The starting design was an antibody Fv set against the strands of its target, the hydrogenase isoenzymes formation protein HypC from Planctomycetota. All structures described here were modeled, and all binding outcomes were predicted rather than measured.

Target: MCLAVPGKMIECDGSNAVVDMQGNRVRIVRVLTPDARPGDWVLVHAGFSISTMDETTALETWDYLDGAYGAAELREEISAAREGEL

Starting design: VH: EVQLVESGGGLVQPGRSLRLSCTASGFTFSDYKMSWVRQAPGKGLEWVAEIGSGTSGTHTEYAESVKGRFTISRDDSKSIVYLQMNSLRTEDTALYYCTREGKLADPSTGIEAYVMDVWGKGTTVTVSS VL: DIQMTQSPSSVSASVGDRVTITCRASQSIINYVNWYQQKPGKAPKLLIYAASNLQSGVPSRFSGSGSGTDFTLTISSLQPEDFASYFCQQNQYYPITFGGGTKVEME

Here is the predicted structure of the unmutated complex.
């Protein structure tokens, strides 16, 4: 099961962006969310930003993920969500 | 001609500091991300630090082994990228390359890939007691 | 951190041989994998970008393939100027990481 995970956009450059996912910085493809800008939150799935989200929703999502999973389990879910399936 | 020229290397004792400079020419410097990559004698390549372009928002990233000790910076008016290296250790001994990160579109997807498309000749840093 | 495990660490080969170098990522990555050639005393030179695309000016005997965790560089018919070290690189995850390198030597 691939997991979609919130990330805060740090940088935006062409078809790429850098997002921060609780301290893990990852380069992702942003072509599906062209209006997202640094400081915005995006939902990341399979190496793509697939939608924008407000900060309250993003932080609540992270609270749920932290409460529902251990760090090792969450890293596995983030890795699965980053697989290039589109 | 696109060119990167590093300077500032030398022999220093552990715990000391050095500042490396990389002077760029032949391209619009402010449009490009820049990186430092080092190579210990007889060893492979190790990425050290990256700084974002002046036009897309400046963001810095560091290898864990140098975080807190090294600082990358740039001066777009002079077309220079710097690496301030504090608290040097013997394992920092290496040839330090300055690199430009270009973007090349994958023809099949249109998605841009970052590449280190221009390298300098490097400047040698030796940290020894 | 993403480890790029490159193999072999060295290969002895003759002119005309087919040489295959592999890189395995410690977790799945999208096609942000590049290959570089480094001759003794020289800076690295980009050969392949985005796993499979030839950089301008690179001879067609070089090719790249792979996805996910497994990536390869192939030299279809080794030439004298191809004796060098080769490095893969991933740049999707920070920190950016290189493979350990493969030295291609004359047999």
């Amino acid at each position: 099961m691939c997991l979609a995970v919130p990330g805060k956009m740090i940088e935006c450059d062409g078809s790429n962006a850098v997002v921060d996912m609780q301290g893990n910085r990852v380069r992702i493809v942003r072509v599906l969310t062209p209006d997202a800008r640094p400081g915005d939150w995006v939902l990341v799935h399979a190496g793509f930003s697939i939608s924008t989200m407000d900060e309250t929703t993003a932080l609540e999502t992270w609270d749920y993920l932290d409460g529902a999973y251990g760090a090792a389990e969450l890293r596995e879910e983030i890795s699965a969500a980053r697989e290039g399936e589109l | 001609e696109v060119q990167l020229v590093e300077s500032g290397g030398g022999l220093v004792q552990p715990g000391r500091s050095l500042r490396l400079s990389c002077t760029a020419s032949g391209f619009t410097f402010s449009d490009y991300k820049m990186s430092w990559v080092r190579q210990a004698p007889g060893k492979g390549l190790e990425w050290v630090a990256e700084i974002g372009s002046g036009t897309s928002g400046t963001h810095t990233e560091y290898a864990e082994s140098v975080k807190g000790r090294f600082t990358i910076s740039r001066d777009d008016s002079k077309s220079i990228v710097y690496l301030q290296m504090n608290s040097l250790r013997t394992e920092d001994t290496a040839l330090y390359y300055c690199t430009r990160e270009g973007k090349l579109a994958d023809p099949s997807t249109g998605i841009e890939a970052y590449v280190m498309d221009v390298w300098g000749k490097g400047t040698t840093v030796t940290v020894s007691s | 951190d993403i480890q790029m495990t490159q193999s072999p660490s060295s290969v002895s080969a003759s002119v005309g041989d087919r040489v295959t170098i592999t890189c395995r990522a410690s977790q799945s990555i999208i096609n942000y994998v590049n290959w570089y050639q480094q001759k003794p005393g020289k800076a690295p030179k980009l050969l392949i970008y985005a796993a499979s695309n030839l950089q301008s000016g690179v001879p067609s005997r070089f090719s790249g393939s792979g996805s996910g965790t497994d990536f390869t560089l192939t030299i279809s018919s080794l030439q004298p100027e191809d004796f060098a070290s080769y490095f893969c690189q991933q740049n999707q995850y920070y920190p950016i990481t290189f493979g350990g390198g493969t030295k291609v030597e004359m047999e």

Numbering is sequential along each chain, and residues without a chain label belong to the target. Light-chain Q92 and Y94 paired backbone to backbone with R27 and R25, respectively. Heavy-chain E50 and E61 formed salt bridges with those arginines, while heavy-chain K33 and K103 bridged to E11 and D13.

## Variant 1

The predicted verdict on heavy-chain K to F at position 103 and Y to G at position 114 was much worse binding. The lysine had paired with D13, while the tyrosine had hydrogen-bonded to D13 and lain against N16 and R27. No reliable pose emerged, perhaps because D13 lost both partners at once.

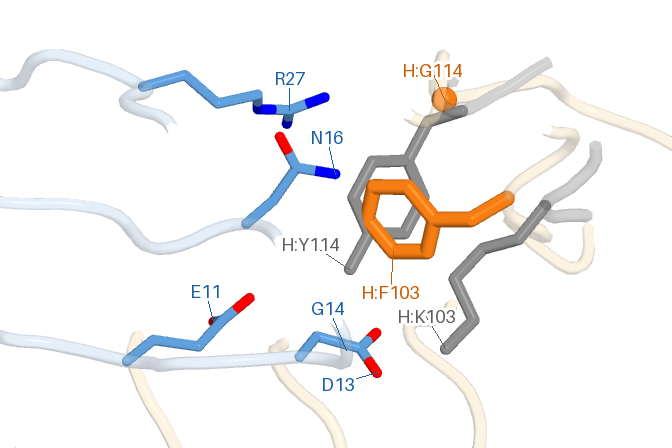
Heavy-chain Y114 to G and K103 to F are shown with old side chains gray, new ones orange, and target residues, including D13, N16 and R27, blue. Only one of the repeated predictions is pictured each time, with dashes for its possible hydrogen bonds; the text counts only contacts that most of the models share.

## Variant 2

Heavy-chain S to R at position 56 and Y to R at position 114, with light-chain Y to Q at position 32, seemed to leave predicted affinity far lower. Both tyrosines had flanked R27. The complex could not be modeled confidently, though an added arginine might have repelled R27.

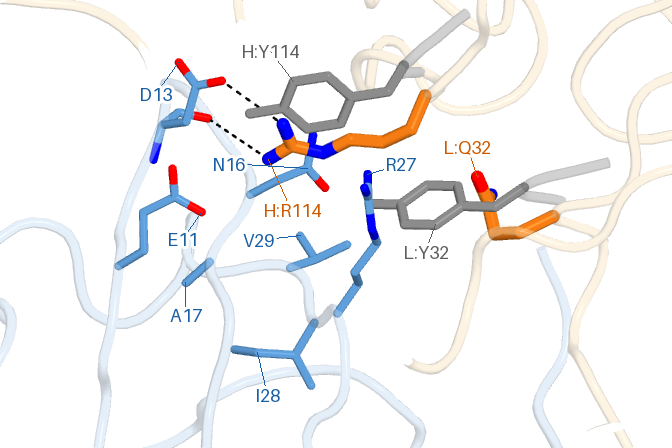
Heavy-chain Y114 to R and light-chain Y32 to Q appear beside D13, N16 and R27.

## Variant 3

Heavy-chain E to P at position 50 and G to R at position 52 resulted in a large predicted loss. The glycine had made no lasting contact, but the glutamate had paired with R27. Removing that charge may explain why the binder found no convincing placement.

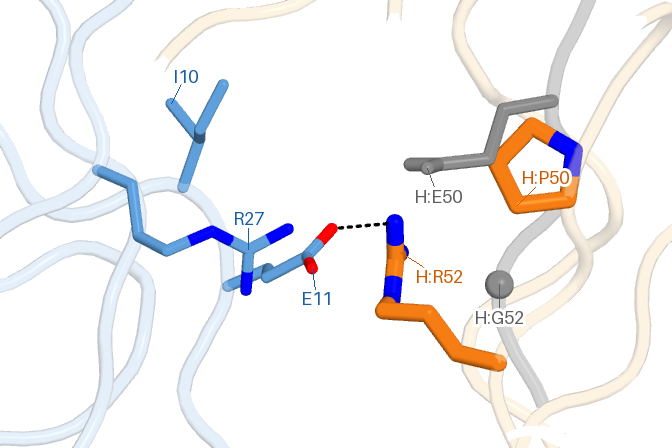
Heavy-chain G52 to R and E50 to P appear near I10, E11 and R27.

## Variant 4

With light-chain N to D at position 91 and Q to L at position 92, the binder was predicted to outperform the parent sequence. The leucine kept the backbone pairing with R27 and added packing against V26, whereas the aspartate lost the asparagine's backbone hydrogen bond to R27. The hydrophobic contact was thus a plausible, unisolated cause. Both changes were carried forward.

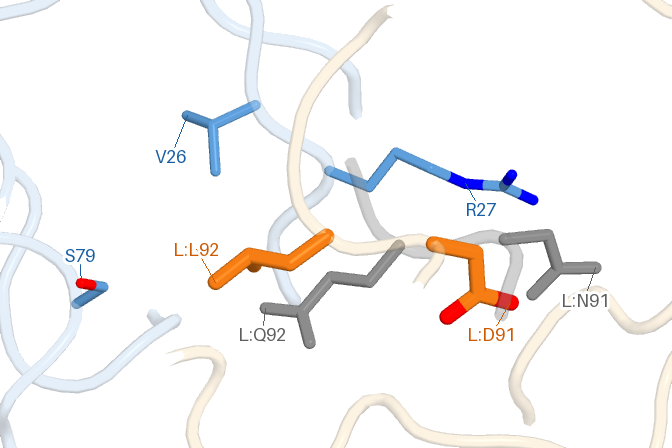
Light-chain Q92 to L and N91 to D appear with V26, R27 and S79.

## Variant 5

Introducing heavy-chain K to D at position 33, H to N at position 59 and I to V at position 111 gave much looser predicted binding. The lysine had bridged to E11, the histidine had touched I10 and E11, and the isoleucine had covered V29 and F48. No dependable pose remained, possibly through repulsion from E11 and reduced packing.

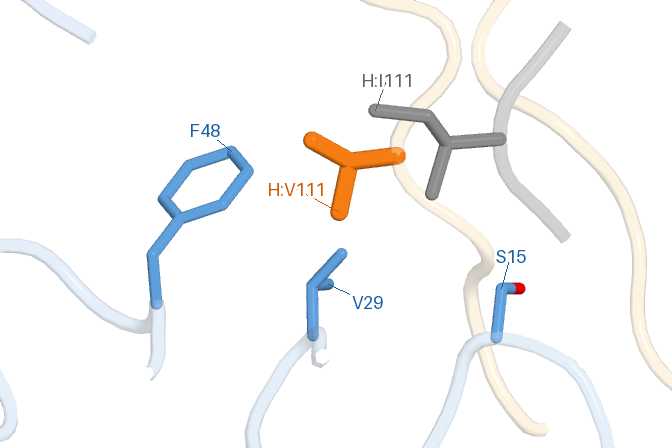
Heavy-chain I111 to V is overlaid on the parent pose near S15, V29 and F48.

## Variant 6

With heavy-chain S to N at position 56 and light-chain Y to I at position 94, predicted binding fell sharply. The serine had rested against D13, and the tyrosine against V18, R25 and R27. The new arrangement was uncertain, but a branched side chain may have replaced the broad ring poorly.

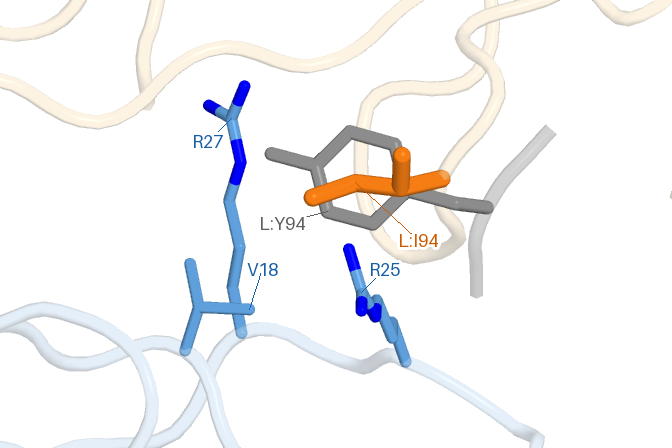
Light-chain Y94 to I appears beside V18, R25 and R27.

## Variant 7

For heavy-chain P to S at position 107 and light-chain D to S at position 91, the predicted verdict was improved binding. Light-chain S91 restored a backbone hydrogen bond to R27. Heavy-chain position 107 made no steady contact either way, yet heavy-chain K103 gained hydrogen bonds to D13 and N16, and heavy-chain E112 to S15. Removing proline may have relaxed that loop. Both changes were kept.

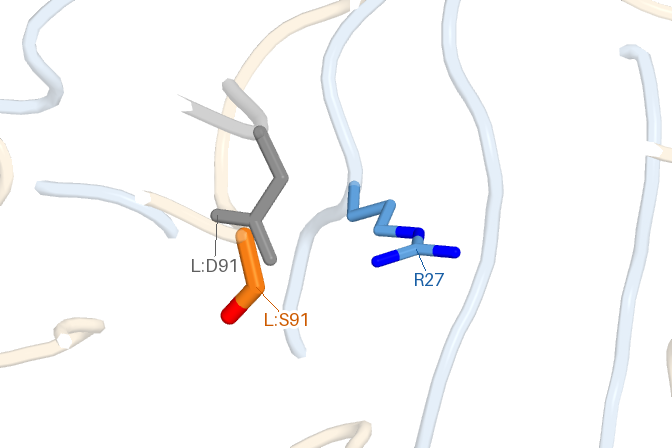
Light-chain D91 to S appears beside R27.

## Variant 8

Light-chain I to M at position 30 and P to D at position 95 appeared to leave computed affinity much lower. The isoleucine had only grazed A46, G47 and E83, and the proline had no steady partner, so contacts did not explain the lack of a credible pose. Proline may have shaped the loop facing R25 and R27.

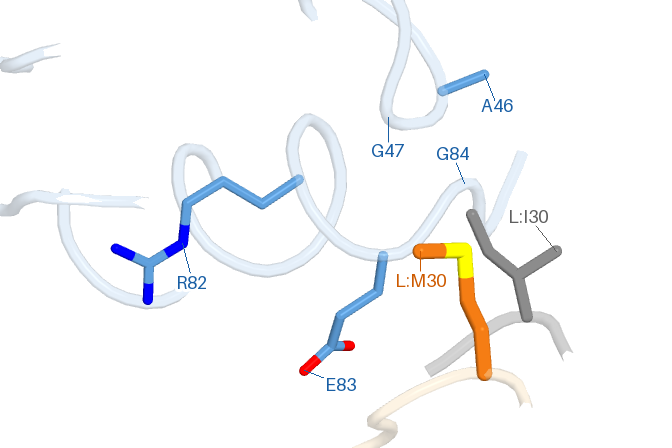
Light-chain I30 to M appears near A46, G47, R82 and E83.

## Variant 9

Heavy-chain A to L at position 113 and light-chain S to D at position 91 resulted in predicted parity with the parent sequence. The leucine merely brushed N16 and V29, and the aspartate retained the backbone bond to R27. Gains and losses elsewhere apparently balanced, and neither change was adopted.

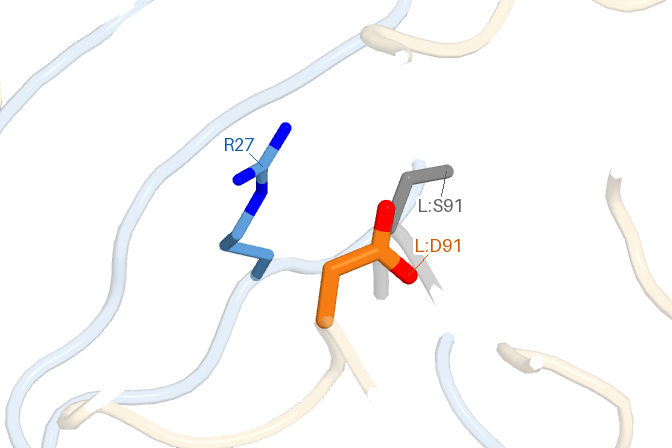
Light-chain S91 to D appears beside R27.

## Variant 10

Carrying heavy-chain G to I at position 52 and I to G at position 111, plus light-chain Y to I at position 93, the binder was predicted to underperform badly. Heavy-chain I52 reached D13, but heavy-chain G111 gave up F48, and light-chain I93 kept V26 while losing R82. The salt bridge to E11 also disappeared. These losses probably outweighed the new packing.

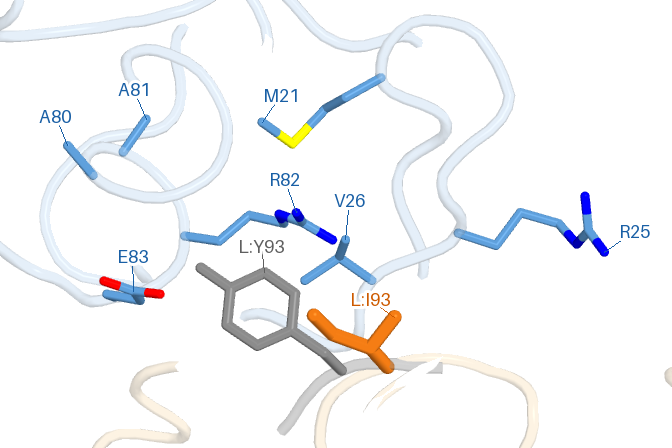
Light-chain Y93 to I appears with V26, R82 and their neighbors.

## Variant 11

Introducing light-chain I to L at position 30 and I to F at position 96 gave far looser modeled binding. Local contacts did not explain this, since the leucine now lay against R82 and E83, and the phenylalanine against R27. The cost may have been the heavy-chain hydrogen bonds lost at D13, S15 and N16.

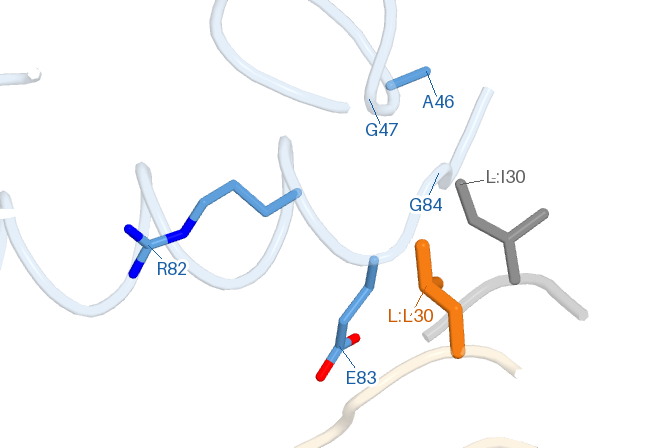
Light-chain I30 to L appears near A46, G47, R82 and E83.

## Variant 12

With light-chain Y to L at position 93, P to E at position 95 and I to Q at position 96, expected binding dropped steeply. The tyrosine had contacted V26 and R82, and the isoleucine had skimmed R27. No trustworthy pose was found, which could reflect a disturbed CDR-L3 loop.

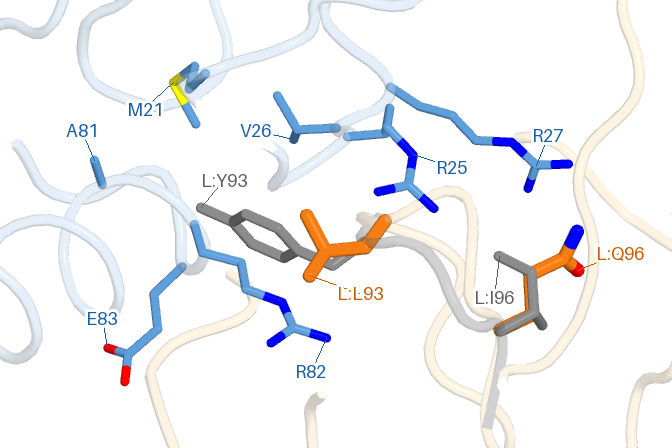
Light-chain Y93 to L and I96 to Q are overlaid on the parent pose near V26, R27 and R82.

## Variant 13

For heavy-chain Y to D at position 114, with light-chain S to D at position 91 and I to F at position 96, the predicted verdict was better binding. The pose shifted, and all three engaged R27: heavy-chain D114 by a backbone hydrogen bond, light-chain D91 by a salt bridge and light-chain F96 by packing. The tyrosine's contacts with D13 and N16 were lost, as were those of heavy-chain K103.

Acids and an aromatic ring suit arginine's flat, positive end. Both light-chain changes had appeared in variants that brought no gain, suggesting that context mattered. All three entered the parent sequence.

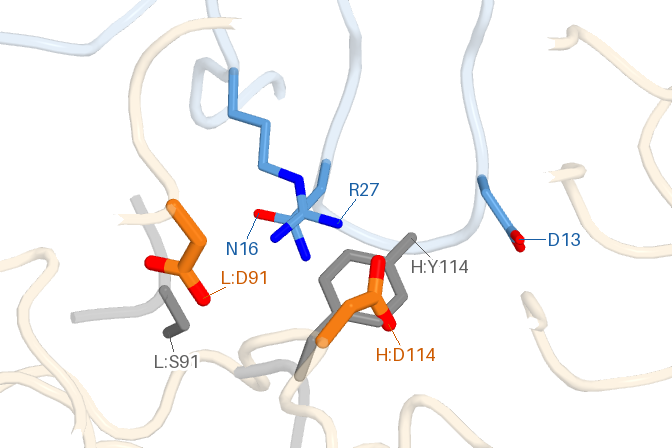
Heavy-chain Y114 to D and light-chain S91 to D appear with D13, N16 and R27.

## Variant 14

Light-chain Y to E at position 32 and Y to A at position 94 seemed to leave modeled affinity far lower. The first ring had made only glancing contacts, while the second had covered V18 and R25. Alanine's inability to fill that space may explain the absence of a settled pose.

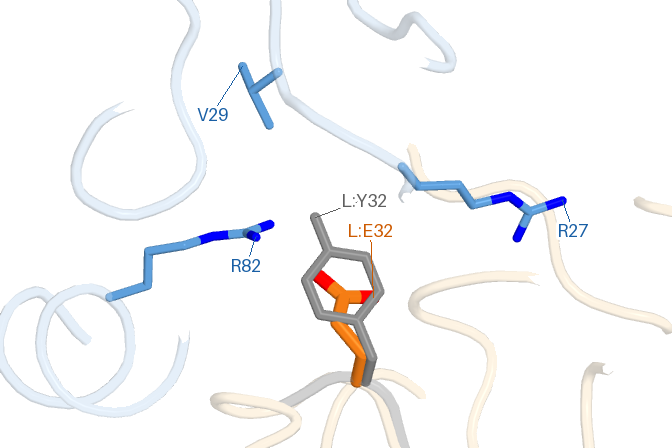
Light-chain Y32 to E is overlaid on the parent pose near R27, V29 and R82.

## Variant 15

Heavy-chain G to S at position 57 and D to I at position 114 resulted in a large computed loss. The serine, like the glycine, found no steady partner. The isoleucine traded a backbone hydrogen bond to R27 for packing, and heavy-chain E50 lost its salt bridge there. R27 apparently preferred more acidic surroundings.

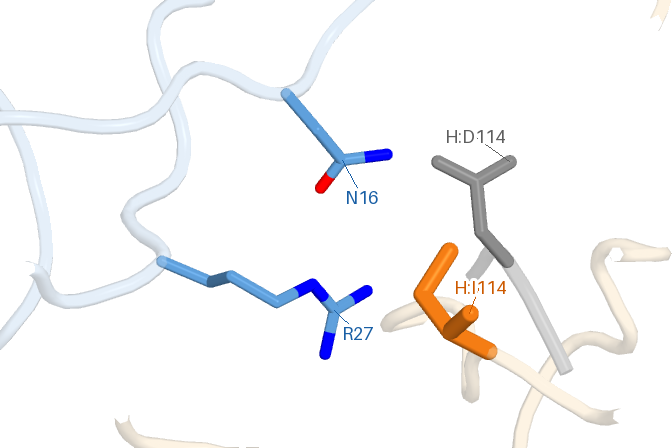
Heavy-chain D114 to I appears beside N16 and R27.

## Variant 16

With light-chain L to F at position 92 and Y to D at position 94, the binder was predicted to fall far short of the parent sequence. The old residues had paired with the target backbone and covered V18, R25 and V26. The pose was unresolved, but aspartate would be a poor neighbor for hydrophobic V18.

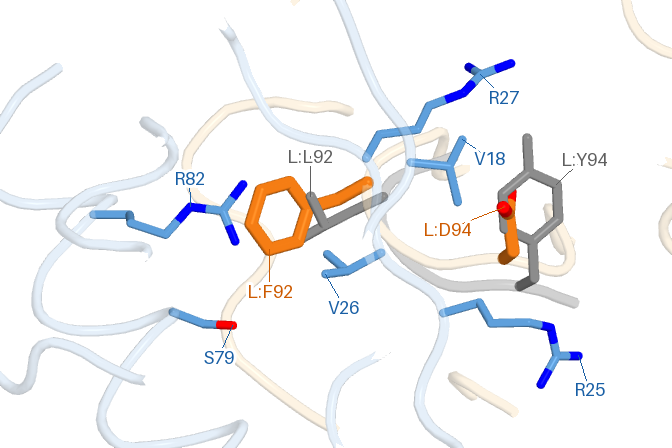
Light-chain L92 to F and Y94 to D are overlaid on the parent pose near V18, R25, V26 and R27.

## Variant 17

Introducing light-chain L to I at position 92 and Y to H at position 94 gave much looser predicted binding. Even these milder replacements yielded no secure pose, suggesting that the packing against V18, R25 and V26 depended on precise shape.

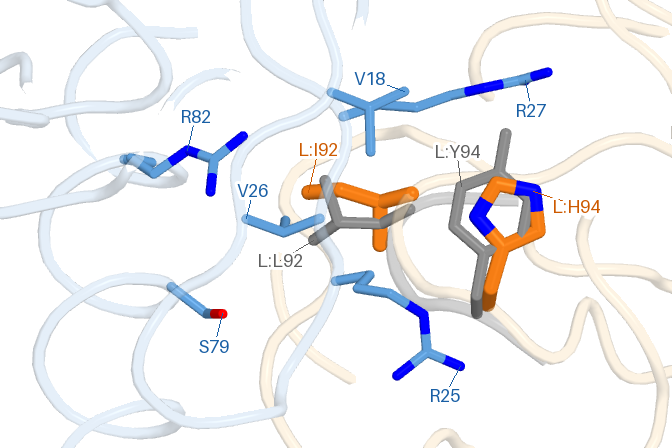
Light-chain Y94 to H and L92 to I are overlaid on the parent pose near V18, R25, V26 and R27.

## The final design

Variant 13 was the best overall, with far better predicted binding than the start and an interface modeled with moderate confidence. It differed from the start by heavy-chain S107 and D114 and light-chain D91, L92 and F96.

Final design: VH: EVQLVESGGGLVQPGRSLRLSCTASGFTFSDYKMSWVRQAPGKGLEWVAEIGSGTSGTHTEYAESVKGRFTISRDDSKSIVYLQMNSLRTEDTALYYCTREGKLADSSTGIEADVMDVWGKGTTVTVSS VL: DIQMTQSPSSVSASVGDRVTITCRASQSIINYVNWYQQKPGKAPKLLIYAASNLQSGVPSRFSGSGSGTDFTLTISSLQPEDFASYFCQQDLYYPFTFGGGTKVEME

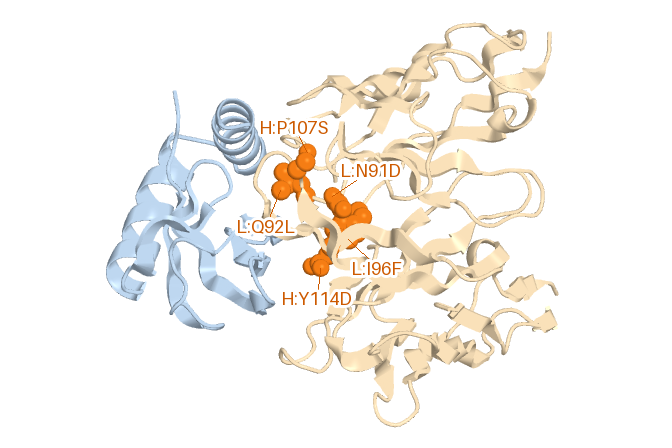
The final complex is shown with the target pale blue, the binder pale orange and side chains that differ from the start as orange spheres.

The predictions favored surrounding R27 with acids (heavy-chain E50, E101 and D114, and light-chain D91) together with an aromatic ring (light-chain F96). They also favored backbone pairing with R25 and R27, supported by leucine at light-chain position 92 and tyrosines at 93 and 94 over V26 and V18. Around this core, the best model paired heavy-chain K33 with E11 and heavy-chain E61 with R25, and set hydrophobic heavy-chain I111 against V29 and F48.

The predictions disfavored every variant that replaced light-chain Y32, Y93, Y94 or P95, removed the charge of heavy-chain E50, reversed that of heavy-chain K33 or shortened heavy-chain I111. Because changes always came in groups, these preferences were inferences from combinations rather than tests of single residues.